# Reading a nanobody interface one variant at a time

The target was a zinc-binding protein from Bacteroidia, possibly a single domain of it.

Target sequence: MEAKLSGCDKKSVKVVFACSGTADVGELSDLVARKLQKKMKVQMKCLASVGAGVPEMIDSIRGAKILVIDGCSKDCGKLILCKNEISDFTHLRLTELGYTKGATLADAHNVDAVYEVASALL

Starting nanobody, numbered sequentially along the chain: QVQLVESGGGLVQAGGSLRLSCAVSGRTSGIFLMGWFRQAPGKEREFVATIIGRSGLKLYADSVKGRFTISRDTAKNMVFLQMNSLKIEDTALYYCAVSTTVDPRSLYRPEGYQYWGQGTQVTVSS

Every structure and every change in binding described here came from computation, not measurement.

## CDR1 and CDR2

Given F32N+I52K, the nanobody was predicted to bind the target worse. Both substitutions replaced a hydrophobic side chain with a polar one, in CDR1 and CDR2 respectively. Neither the starting design nor this variant could be placed reliably on the target, so there were no contacts to explain the decline. The starting design remained the baseline.

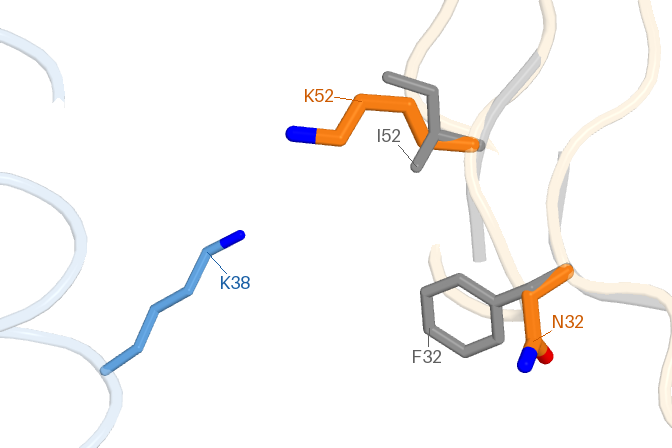
I52K and F32N with target K38, the old binder laid onto the new pose, showing old side chains in gray, new ones in orange and the target in blue. Throughout, dashed lines are the polar contacts of just the one model drawn; some don't hold up in repeat predictions, and the text doesn't count them.

F32L+S55E pushed predicted binding sharply upward, and the variant became the baseline. The nanobody now settled into a credible position. Its E55, in CDR2, lay against H91 on a target strand and hydrogen-bonded to it, packed against target R93, and made a backbone hydrogen bond to target E96. It also sat close to the like charges of target D75 and E96. Binder L32 had no stable contact with the target, which made E55 the more obvious explanation, but the two substitutions were not tested apart.

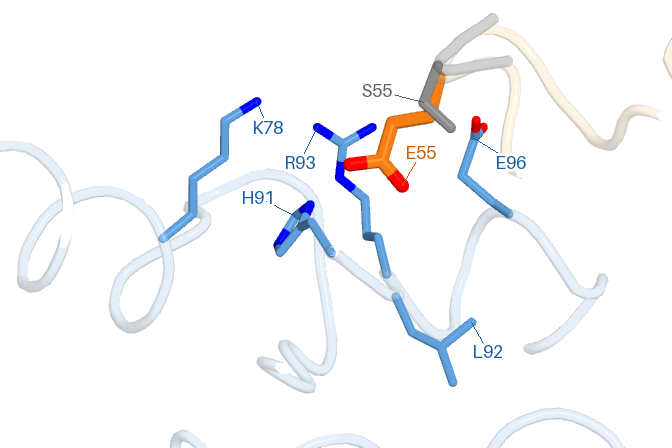
S55E with target K78, H91, L92, R93 and E96.

## Facing the target's helices

With G53K+P104M, recognition of the target was expected to deteriorate severely, and the pair was dropped. In the baseline, binder G53 grazed target E96, while P104 in CDR3 nestled against target L97, Y99 and A113. The variant no longer had a dependable pose. A long lysine may have crowded CDR2, or losing proline's compact, rigid ring may have unsettled CDR3.

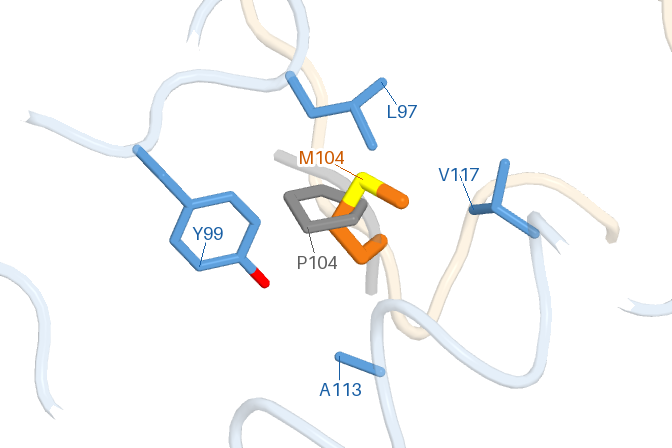
P104M with target L97, Y99, A113 and V117.

The predicted effect of Y108F on affinity was beneficial, and it joined the baseline. The CDR3 tyrosine had only brushed E116, V117 and A120 on a target helix, whereas phenylalanine packed against E116 and V117. Binder L59 also gained contact with target A120. Removing the hydroxyl probably let the ring settle onto this largely nonpolar patch without burying a polar group.

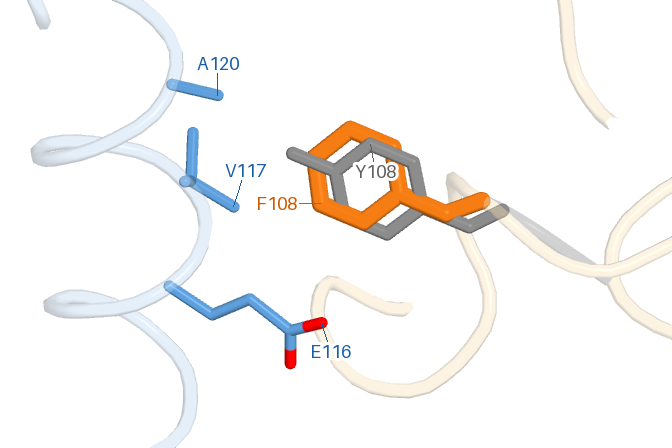
Y108F with target E116, V117 and A120.

According to the model, I52L+R54S likely enhanced binding, and both CDR2 substitutions were carried forward. Binder I52 had rested on target L97, but L52 lay against target E96. Binder S54 kept the backbone hydrogen bond that arginine had made to E96 and added another hydrogen bond to it, while binder E55 lost its own backbone bond there. A small hydroxyl group suits a nearby carboxylate, though the gain could have come from either substitution.

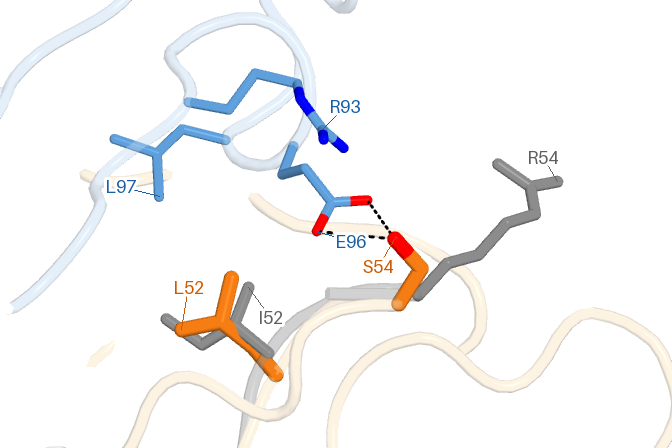
I52L and R54S with target R93, E96 and L97.

## Binder position 55 and the target's strand

Evaluating E55K suggested much poorer binding in the model, so the baseline kept its glutamate. By this stage, binder E55 formed salt bridges with target K78 and R93. Lysine preserved the hydrogen bond to target H91 but lost the packing there and the salt bridges, and it placed a positive charge beside R93. Binder L52 and S54 also lost contacts with target E96, as did binder F108 with target V117. Despite the acidic target residues nearby, the basic ones apparently decided which charge suited this spot.

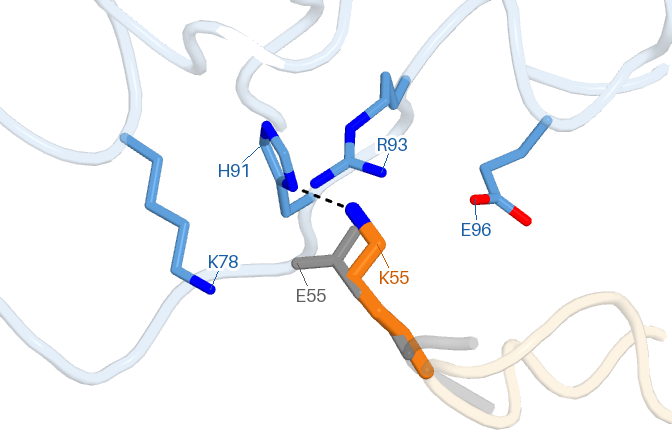
E55K with target K78, H91, R93 and E96.

When the binder was given E55K+L107I, it was predicted to bind far worse, and neither substitution was kept. Binder K55 leaned on target E96 but sat near the positive charges of both target K78 and R93. In CDR3, L107 had packed against target V117, whereas isoleucine only skimmed target L97 and V117. The charge reversal had been very costly by itself, so the separate effect of L107I remained unclear.

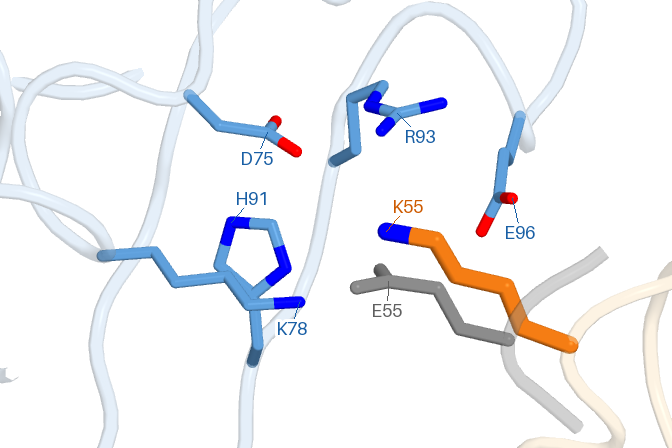
E55K with target D75, K78, H91, R93 and E96.

## Around target E96 and L97

G53D+D103L drove computed binding steeply downward, leaving the baseline unchanged. Binder D53 lost the glancing contact that glycine had with target E96, and L103 in CDR3 touched target L97 as lightly as aspartate had. Elsewhere, binder S54 lost its backbone bond to E96, and binder E55 and P104 stopped packing on target H91 and A113 respectively. An acid next to E96, or the loss of glycine's flexibility, may have disturbed CDR2, but D103L could also have contributed.

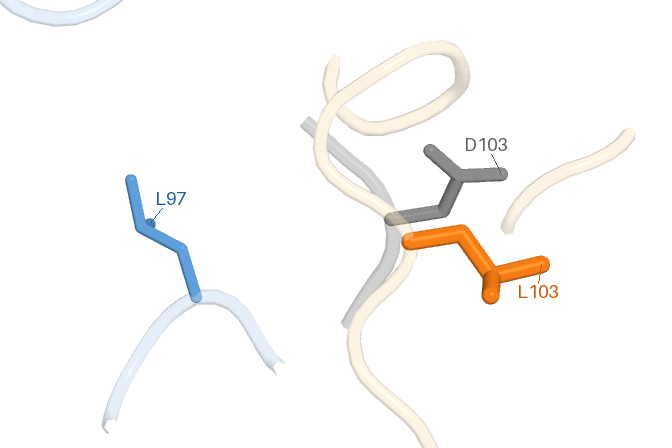
D103L with target L97.

With V102E in place, modelled recognition of the target deteriorated greatly, and valine stayed. Both side chains packed against target L97 from CDR3. Binder L52 slipped off target E96, while binder F108 picked up target E116. The likely problem was chemical: a carboxylate pressed against leucine gives up some of its surrounding water and receives no polar partner in return.

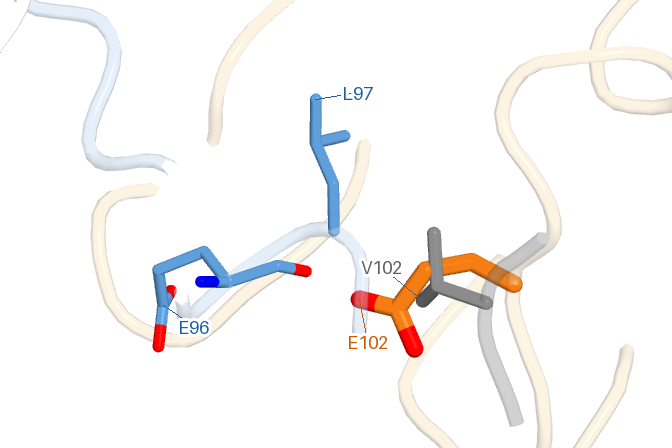
V102E with target E96 and L97.

## Along CDR2

The expected effect of E55D+F108Y on affinity was detrimental, and the baseline stood. Binder D55 kept its contacts with target H91 and the salt bridge to target K78, but lost the bridge to target R93, perhaps for lack of reach. Binder Y108 gave up packing on target V117 and merely grazed target E116 and A120. New contacts from binder S54 and L57 to the target's strand did not make up the difference. Tyrosine had already fared worse than phenylalanine at 108, so the shorter acid was not necessarily to blame.

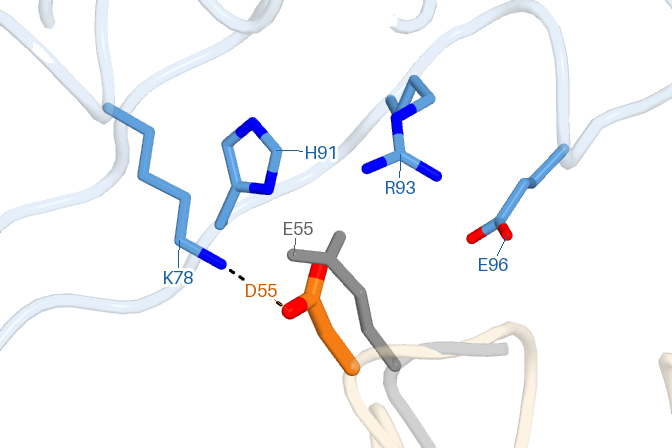
E55D with target K78, H91, R93 and E96.

By the model's account, L59P likely diminished binding, and it was not adopted. Binder L59 spanned target V117, A120 and L121, while proline reached only A120 and L121. Nearby hydrogen bonds rearranged: binder Y60 bonded backbone to backbone with target A120, and the framework residue K65 shifted from the backbone of target A120 to that of S119. Binder L52 and S54 lost contacts with target E96 as well. Proline probably covered the hydrophobic patch less well, and it may have distorted the binder's backbone.

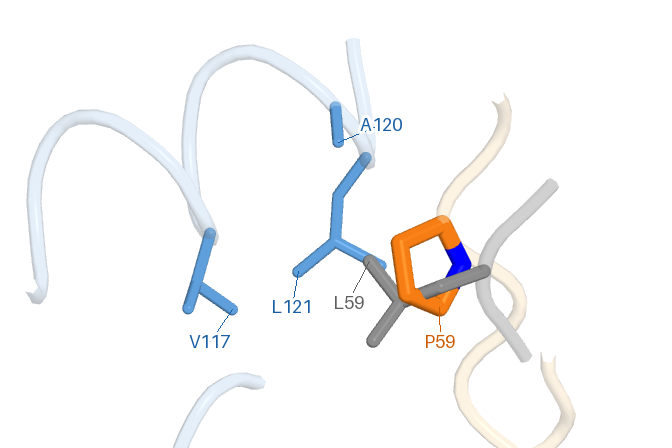
L59P with target V117, A120 and L121.

The prediction for E55S+L57I suggested poorer binding, so this pair was also set aside. Binder S55 hydrogen-bonded to target E96, but the salt bridges to target K78 and R93 and the contacts with target H91 disappeared. Binder I57 kept leucine's packing on target L121 and added target L92. A plausible reading was that the extra packing could not replace what glutamate had provided.

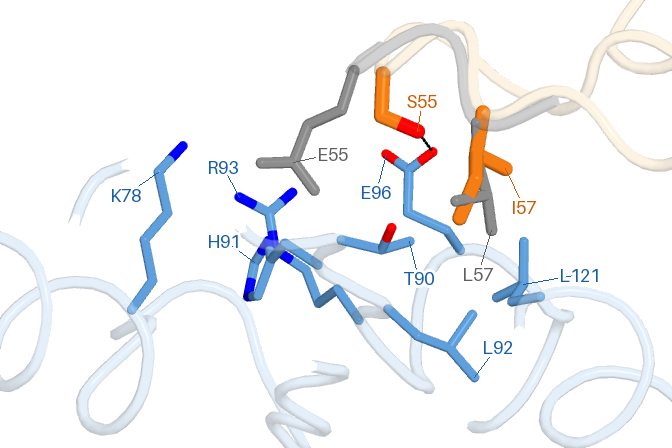
E55S and L57I with target K78, T90, H91, L92, R93, E96 and L121.

Given G53H+L57Y, the nanobody was expected to bind much worse, and the baseline held. Binder Y57 left target L121 for the target's strand, packing on H91 and L92 and hydrogen-bonding to the backbone of H91 and R93. Binder H53 found no lasting contact, and its neighbors L52 and S54 lost their packing and backbone bond, respectively, with target E96. This fitted the idea that the loop needed glycine at 53, although G53 was never changed alone.

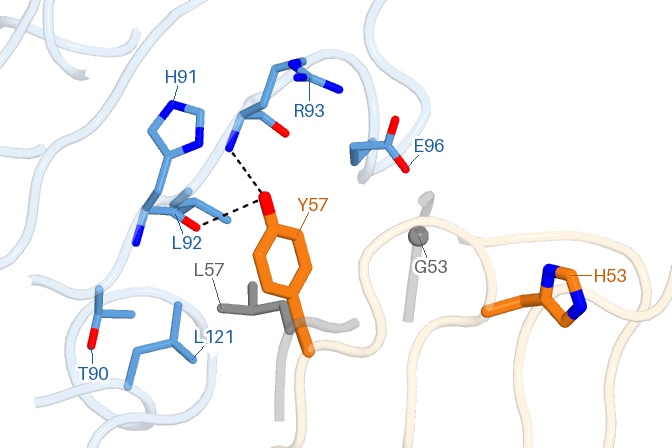
L57Y and G53H with target T90, H91, L92, R93, E96 and L121.

L52Y+S54N sent predicted binding a long way down and was discarded. Binder Y52 packed on target L97 instead of E96. Binder N54 still hydrogen-bonded to E96 but lacked serine's backbone bond, and binder K65 lost its bond to target A120. The larger side chains may have displaced CDR2 from its fit around E96.

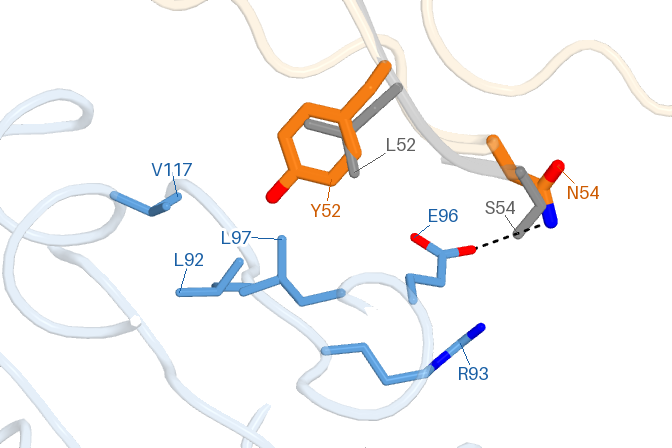
L52Y and S54N with target L92, R93, E96, L97 and V117.

## CDR3 near target H109

With R105H, recognition of the target was predicted to continue about unaltered, so the baseline retained arginine. Binder R105 had made only faint contact with target H109 and A113. Histidine packed against both and hydrogen-bonded to target H109 and N110, but binder P104 lost its packing on A113. The gains and the loss may have offset each other.

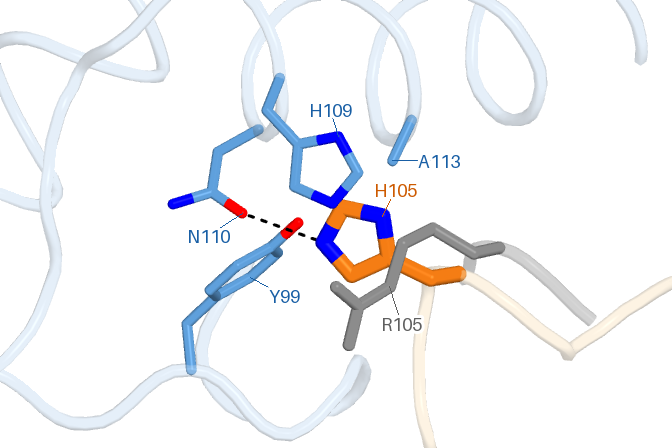
R105H with target Y99, H109, N110 and A113.

## The whole interface

The best design carried F32L+I52L+R54S+S55E+Y108F. It was predicted to bind far better than the starting nanobody, with moderate confidence in the modelled interface.

Final sequence: QVQLVESGGGLVQAGGSLRLSCAVSGRTSGILLMGWFRQAPGKEREFVATILGSEGLKLYADSVKGRFTISRDTAKNMVFLQMNSLKIEDTALYYCAVSTTVDPRSLFRPEGYQYWGQGTQVTVSS

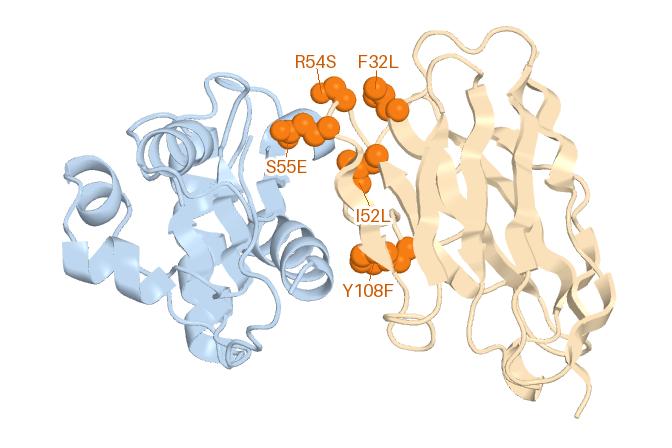
The final complex, with the target in pale blue, the binder in pale orange and the side chains that differ from the start as orange spheres.

On the polar side of the site, the predictions favored glutamate at binder position 55, where it reached target K78, H91 and R93. Around target E96, they favored leucine at 52, glycine at 53 and a small hydrogen-bonding serine at 54, although that evidence came entirely from paired substitutions.

Elsewhere, they favored nonpolar side chains. Binder V102 and P104 covered target L97, with the proline extending to target Y99 and A113. Binder L57, L59, L107 and F108 shared the helical patch of target V117, A120 and L121, and binder K65 hydrogen-bonded to the backbone of A120.

The clearest things to avoid in the binder were a positive charge at 55, a negative charge at 102, proline at 59 and tyrosine's hydroxyl at 108. The predictions favored side chains that matched the local chemistry and preserved their neighbors' fit, and new contacts alone did not guarantee a gain.